Scientist: The target is the nucleotidyltransferase-like protein of Marinomonas foliarum: MVIEFMLTKLPEGTEVYVFGSFINTASPNDLDILFLYDPSKCLPQNAYKEHLSFIEYLEVCSELKVDATLLTYEEQLESNFLAISKAIPVNECEELTKRFTRINYSLRSKFAAERGVSLTTIITIF

The starting nanobody, numbered sequentially, is: DVQLQASGGGSVQAGGSLRLSCVASQNISSFSFMGWYRQVPGSQRERVALIVKGYTNYAGSVEGRFTISRDNAKNSIYLQMNNLKPEDSAVYYCRALRGREYWGQGTQVTVSS

Predicted complex (target, then binder):
């Protein structure tokens, strides 16, 4: 999947999860994302910048604003955040995959209609 | 350059209650990870209660007795401490994370039997 390719662009050892309203409600206003990262590969003061292009990718593909939370592995162990928030790995979240598919199809259909071309000539943005 | 100011400590008898406050010098809405820690002389600082994006985590020894809360409008986090025990006596510190960690100066809690 394209999301698995985009995950390879992150700092080594980074894990990405979905939590919060997206997995708990039918009509989420935003996409709550957790980045777990290795501070030896990505300094905490630079963490947001190092993950920004992936955040933007998620915003495009979901049409939701991403609310990013960045934790080191030690901070996750200290807070037990994954278990308490019931976070799901981003590449294992079926609801996110379904939303990406629906929105990608909608965008391709819109572009085709506006340009007068068939849907099959439109390149996916993934 | 974020400053945290902890207050609300004091002396209380066992079974009593205290409420600690930690006021930040800047808007706390950007802090995902905030919490309370405590330290007894000669020991390492230990976790008491954390709040991360509204999700809370408590040390086993305080669960059910202590409640962490957050008020973004007042730039504050709180620790409500009920049914206090002598072993809760310590200096309590607040902590906040945003790219780096910030610590308050601490407030002393003393519980006498």
């Amino acid at each position: 999947m394209v999301i698995e390719f985009m995950l390879t662009k992150l700092p080594e050892g980074t894990e990405v999860y979905v939590f919060g309203s997206f997995i708990n409600t039918a009509s989420p206003n935003d996409l709550d994302i957790l980045f777990l990262y290795d501070p030896s590969k990505c300094l905490p003061q630079n963490a947001y910048k190092e993950h920004l292009s992936f955040i933007e990718y998620l915003e495009v593909c979901s049409e939701l604003k991403v609310d990013a939370t960045l934790l080191t592995y030690e901070e996750q162990l200290e807070s037990n955040f994954l278990a308490i928030s019931k976070a799901i790995p981003v590449n294992e979240c079926e609801e996110l995959t379904k939303r990406f598919t629906r929105i990608n199809y909608s965008l391709r259909s819109k572009f085709a209609a506006e340009r007068g071309v068939s849907l099959t000539t439109i390149i996916t943005i993934f | 350059d974020v400053q945290l100011q902890a207050s609300g400590g004091g002396s209380v008898q066992a079974g009593g209650s205290l409420r600690l406050s930690c006021v930040a010098s800047q808007n706390i809405s950007s802090f995902s990870f905030m919490g309370w820690y405590r330290q007894v002389p000669g020991s390492q600082r230990e976790r008491v209660a954390l709040i991360v994006k509204g999700y809370t985590n408590y040390a086993g020894s305080v669960e059910g007795r202590f409640t962490i809360s957050r008020d973004n409008a007042k730039n504050s986090i709180y620790l409500q401490m009920n049914n206090l025990k002598p072993e809760d006596s310590a200096v309590y510190y607040c902590r906040a994370l945003r790219g780096r960690e910030y610590w308050g100066q601490g407030t002393q809690v003393t519980v006498s039997s």

Colleague: All structures and effects on binding here are computed, with no experimental test.

Scientist: The nanobody's N57, in CDR2, hydrogen-bonds to the backbone of target S79 and rests against S79 and I84. Is N57D an upgrade?

Colleague: No, a large predicted downgrade, with no reliable pose. Aspartate cannot donate a hydrogen bond as the amide can, and it probably puts an unwelcome charge near target E78.

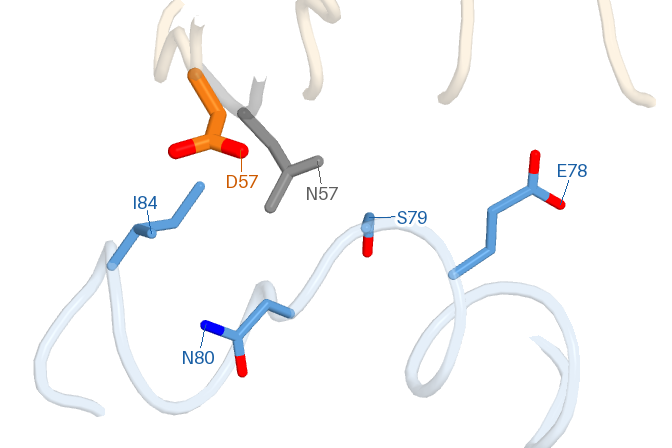
N57D near target E78, S79 and I84, with the old side chain gray, the new orange and target residues blue. Throughout, dashed lines are the polar contacts of just the one model drawn; some don't hold up in repeat predictions, and the text doesn't count them.

Scientist: L97, in CDR3, lies against target E75. How's binding affected by L97I?

Colleague: Positively, in the prediction, so this becomes the current lead. Isoleucine touches the same residue. Branching nearer the backbone may steady the loop, but the contacts don't explain the gain.

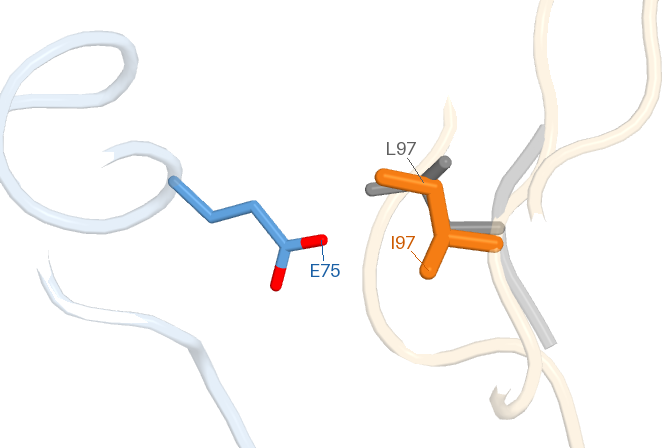
L97I beside target E75.

Scientist: V52, in CDR2, touches target L71 and F81. Say whether V52P raises binding.

Colleague: It doesn't; predicted binding falls sharply, and no convincing complex emerges. Proline lacks a backbone NH and restricts the chain, which may distort CDR2 at this hydrophobic patch.

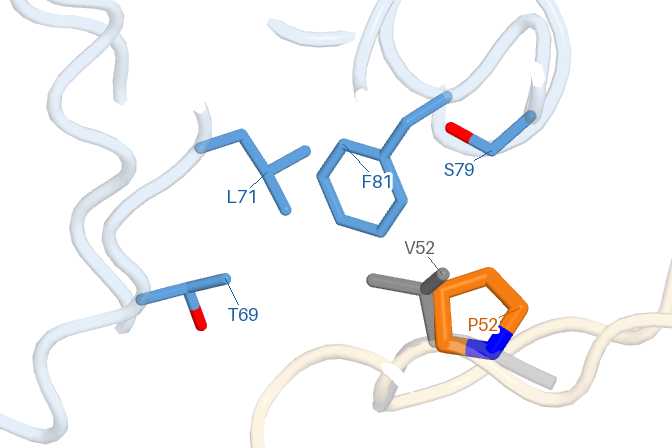
V52P laid onto the earlier design's pose, near target L71 and F81.

Scientist: Back to N57, which sits against target S79 and I84. Can you tell me whether N57Y improves or worsens binding?

Colleague: Worsens it greatly, as modeled. Tyrosine still touches both, and the nanobody's F33 and R47 gain contact with target E78, but the hydrogen bond to the S79 backbone disappears. Extra packing apparently cannot replace a compact, well-placed amide.

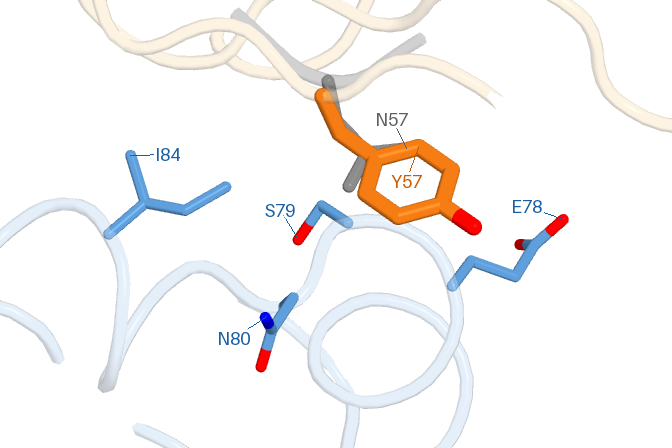
N57Y near target E78, S79 and I84.

Scientist: F33, in CDR1, leans on target L71 and E75. Does the F33I variant show enhanced affinity over the current lead?

Colleague: No, predicted affinity is diminished. Isoleucine keeps both partners, so the contacts give no clear reason. Its shorter, branched shape may fit this surface less well.

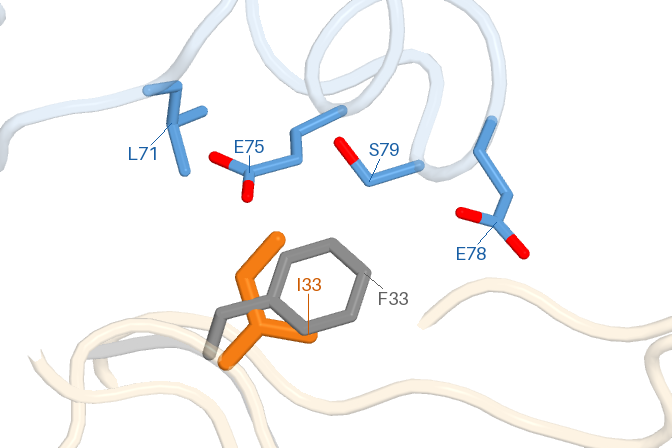
F33I beside target L71 and E75.

Scientist: S32, also in CDR1, only grazes target A68 and T69. Evaluate S32A: better binder, worse binder, or equivalent?

Colleague: Predicted to be equivalent, so serine stays. Alanine brushes target T69, and the nanobody's K53 picks up target F81. The hydroxyl seems to contribute little in this design.

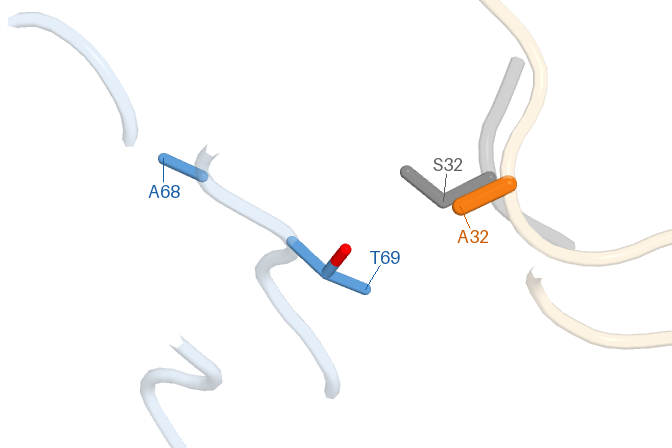
S32A beside target A68 and T69.

Scientist: Is N57G an upgrade, given that N57 bonds to target S79 and touches I84?

Colleague: No, the models show a severe downgrade and no dependable pose. Glycine offers neither the amide nor side-chain packing. Together with aspartate and tyrosine, it suggests a need for asparagine's particular size and polarity.

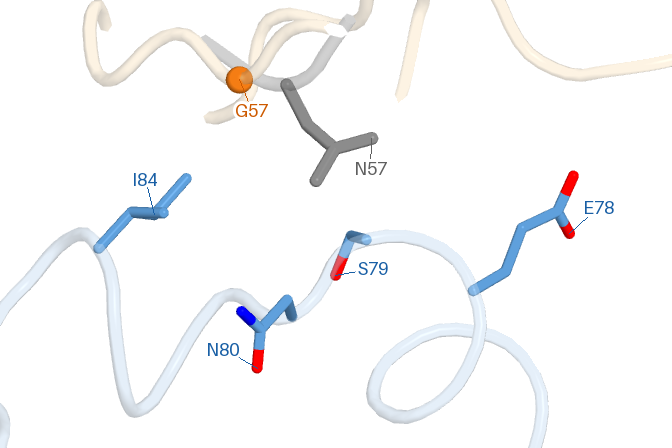
N57G near target S79 and I84.

Scientist: How's binding affected by F33M, replacing the ring that meets target L71 and E75?

Colleague: Positively, by prediction, and the current lead now carries L97I and F33M. Methionine keeps only E75. The nanobody's S32 gains a hydrogen bond to the target L70 backbone, and its R100 reaches target Q45. Meanwhile, its Y37 stops packing against target E78, its V52 leaves target L71, and its N57 loses the bond to target S79. A flexible, unbranched hydrophobe may let the interface settle more favorably overall.

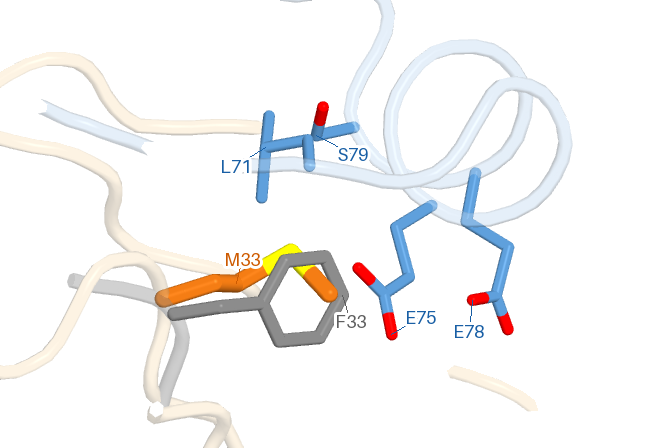
F33M near target L71 and E75.

Scientist: G99, in CDR3, makes only glancing contact with the target's Y37, P44 and E75. Say whether G99P raises binding.

Colleague: It does in the models, and it joins the current lead. Proline nestles against target P44, A47 and L70, and the bond from the nanobody's N57 to target S79 returns. The ring probably fills a small hydrophobic niche while stiffening the loop.

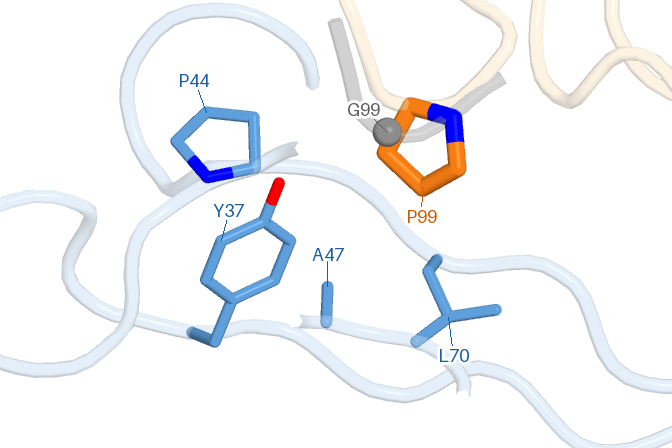
G99P among the target's Y37, P44, A47 and L70.

Scientist: I97 rests on target E75. Can you tell me whether I97Y improves or worsens binding?

Colleague: Worsens it substantially, the prediction says. Tyrosine still meets E75, but the nanobody's P99 loses target A47. The bulky ring may push CDR3 out of position.

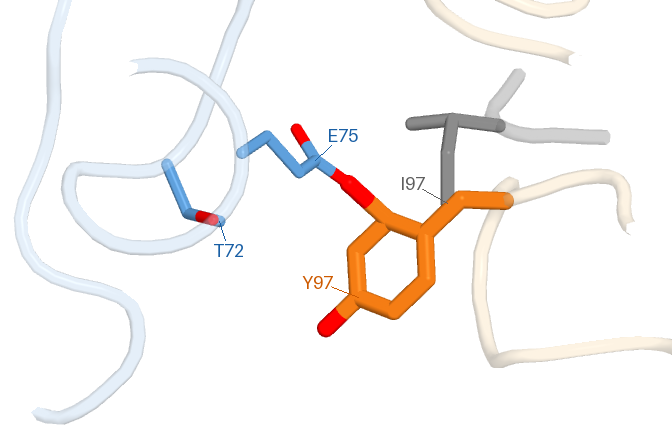
I97Y near target T72 and E75.

Scientist: M33 also contacts target E75. Does the M33Q variant show enhanced affinity?

Colleague: No, computed affinity is greatly diminished, and the pose is uncertain. Glutamine has similar length and flexibility but a polar tip. Given isoleucine's result too, the site seems to need both nonpolar character and the proper shape.

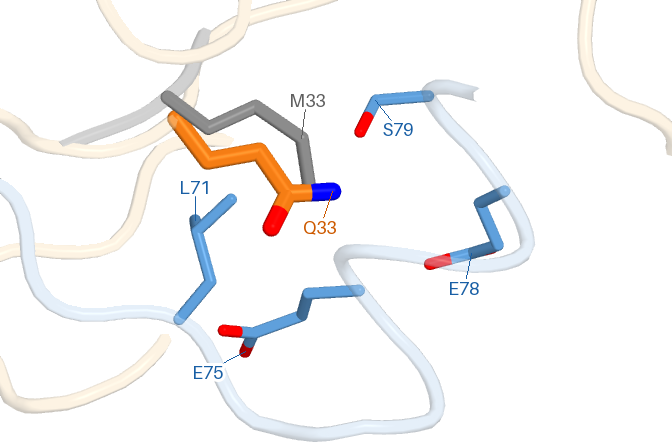
M33Q laid onto the earlier design's pose, near target L71 and E75.

Scientist: P99 sits against target P44, A47 and L70. Evaluate P99L: better, worse, or equivalent?

Colleague: A much worse binder, as predicted. Leucine trades those partners for target Q45, and the nanobody's S32 and N57 lose their hydrogen bonds to the target backbone. Hydrophobicity alone seems insufficient without proline's compact, rigid shape.

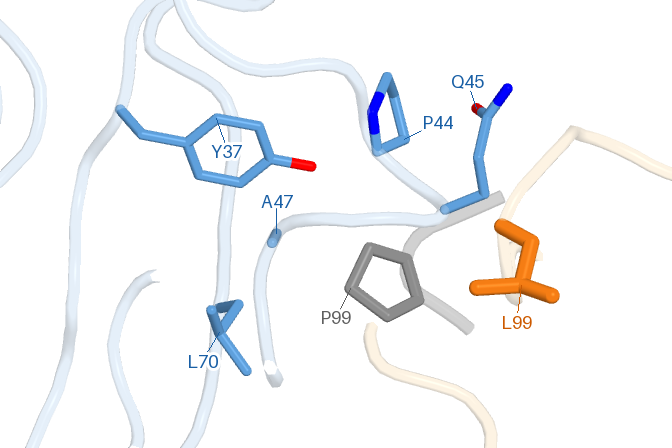
P99L near target P44, Q45, A47 and L70.

Scientist: Is P99Y an upgrade over proline at that patch of target P44, A47 and L70?

Colleague: No, a steep modeled downgrade. Tyrosine touches P44 and Q45 but misses A47 and L70, and the same hydrogen bonds vanish. It is probably too large to sit where proline does.

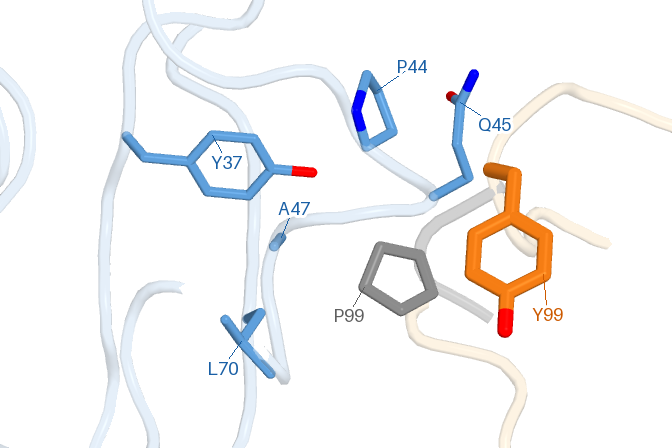
P99Y near target P44, Q45, A47 and L70.

Scientist: In the current lead, S32 hydrogen-bonds to the target L70 backbone. How's binding affected by S32L?

Colleague: Negatively, by a wide predicted margin. Leucine touches target L70 and L71 but cannot make that bond. The nanobody's K53 also loses target F19, and its P99 loses target A47. Since alanine was tolerated before the bond appeared, crowding may matter as well as the missing hydroxyl.

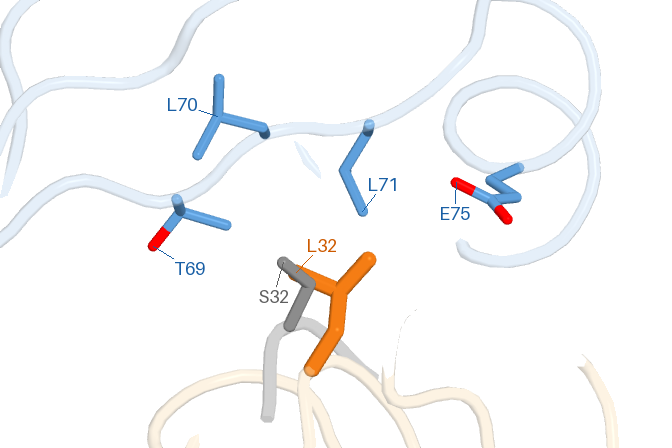
S32L near target L70 and L71.

Scientist: R100, in CDR3, lies against target Q45. Say whether R100L raises binding.

Colleague: It doesn't; predicted binding is flat, and arginine stays. Leucine makes the same contact, suggesting that packing here doesn't depend on charge.

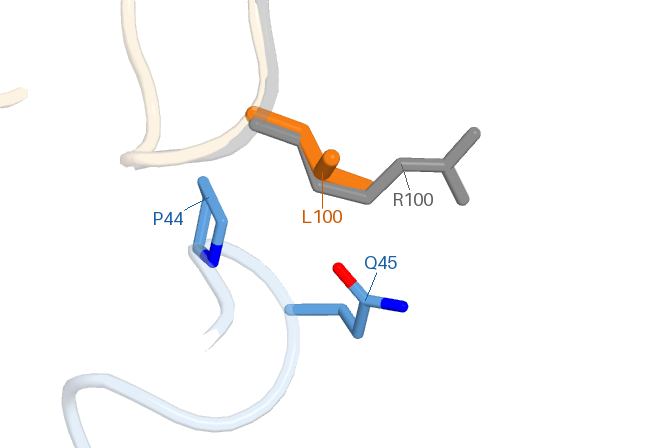
R100L beside target P44 and Q45.

Scientist: K53, in CDR2, forms a salt bridge with target D67 and touches target F19 and T69. Can you tell me whether K53D improves or worsens binding?

Colleague: Worsens it drastically in the models, leaving no trustworthy pose. Aspartate would face D67 with a like charge, and it lacks the long hydrocarbon stem that lysine likely uses for packing.

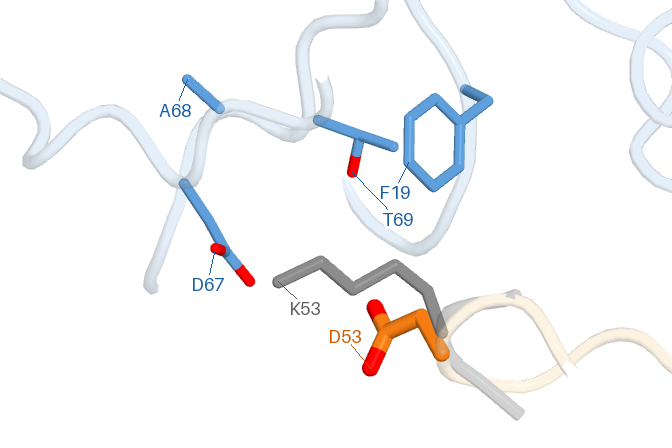
K53D laid onto the earlier design's pose, near target F19, D67 and T69.

Scientist: M34, in CDR1, has no consistent contact with the target. Does the M34L variant show enhanced affinity?

Colleague: No, predicted affinity is comparable, so methionine remains. Leucine makes no steady contact either, as might be expected of a conservative swap outside the binding surface.

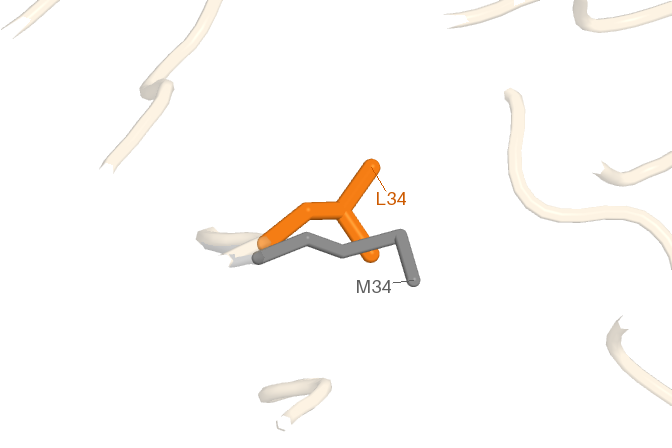
M34L, with no target residue close enough to draw.

Scientist: Evaluate P99F, replacing the proline that meets target P44, A47 and L70: better, worse, or equivalent?

Colleague: A worse binder by prediction, though less severely than with leucine or tyrosine. Phenylalanine touches target Q45 instead. The nanobody's V52 regains target L71, but its S32 and N57 lose their hydrogen bonds. Again, a larger side chain seems to unseat the interface.

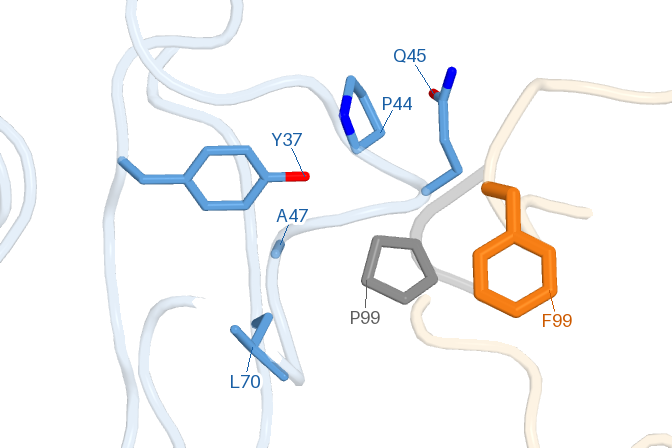
P99F near target P44, Q45, A47 and L70.

Scientist: Which design is best overall?

Colleague: The one carrying L97I, F33M and G99P. It is predicted to bind far better than the start, with a confidently modeled interface: DVQLQASGGGSVQAGGSLRLSCVASQNISSFSMMGWYRQVPGSQRERVALIVKGYTNYAGSVEGRFTISRDNAKNSIYLQMNNLKPEDSAVYYCRAIRPREYWGQGTQVTVSS

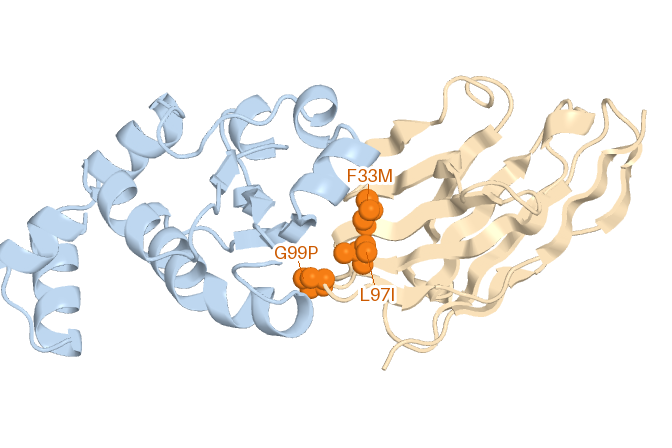
The final complex, with the target pale blue, the nanobody pale orange and the changed side chains as orange spheres.

Scientist: What does this target want from a binder?

Colleague: The predictions favor nonpolar side chains of particular shapes: methionine at nanobody position 33 and isoleucine at 97 against target E75, valine at 52 against target F81, and proline at 99 against target P44, A47 and L70. They also favor K53 opposite target D67, N57 bonding to the target S79 backbone, and a small residue at 32, where serine bonds to the target L70 backbone.

The nanobody's Y37 and R95 make polar contacts with target E78, its L50 rests on target E78 and S79, and its Y55 covers target F19, F81, I84 and S85, though no mutant probes these positions. Positions 34 and 100 tolerate leucine. The models argue against acids at 53 or 57, glycine or tyrosine at 57, proline at 52, glutamine or isoleucine at 33, and added bulk at 32, 97 or 99.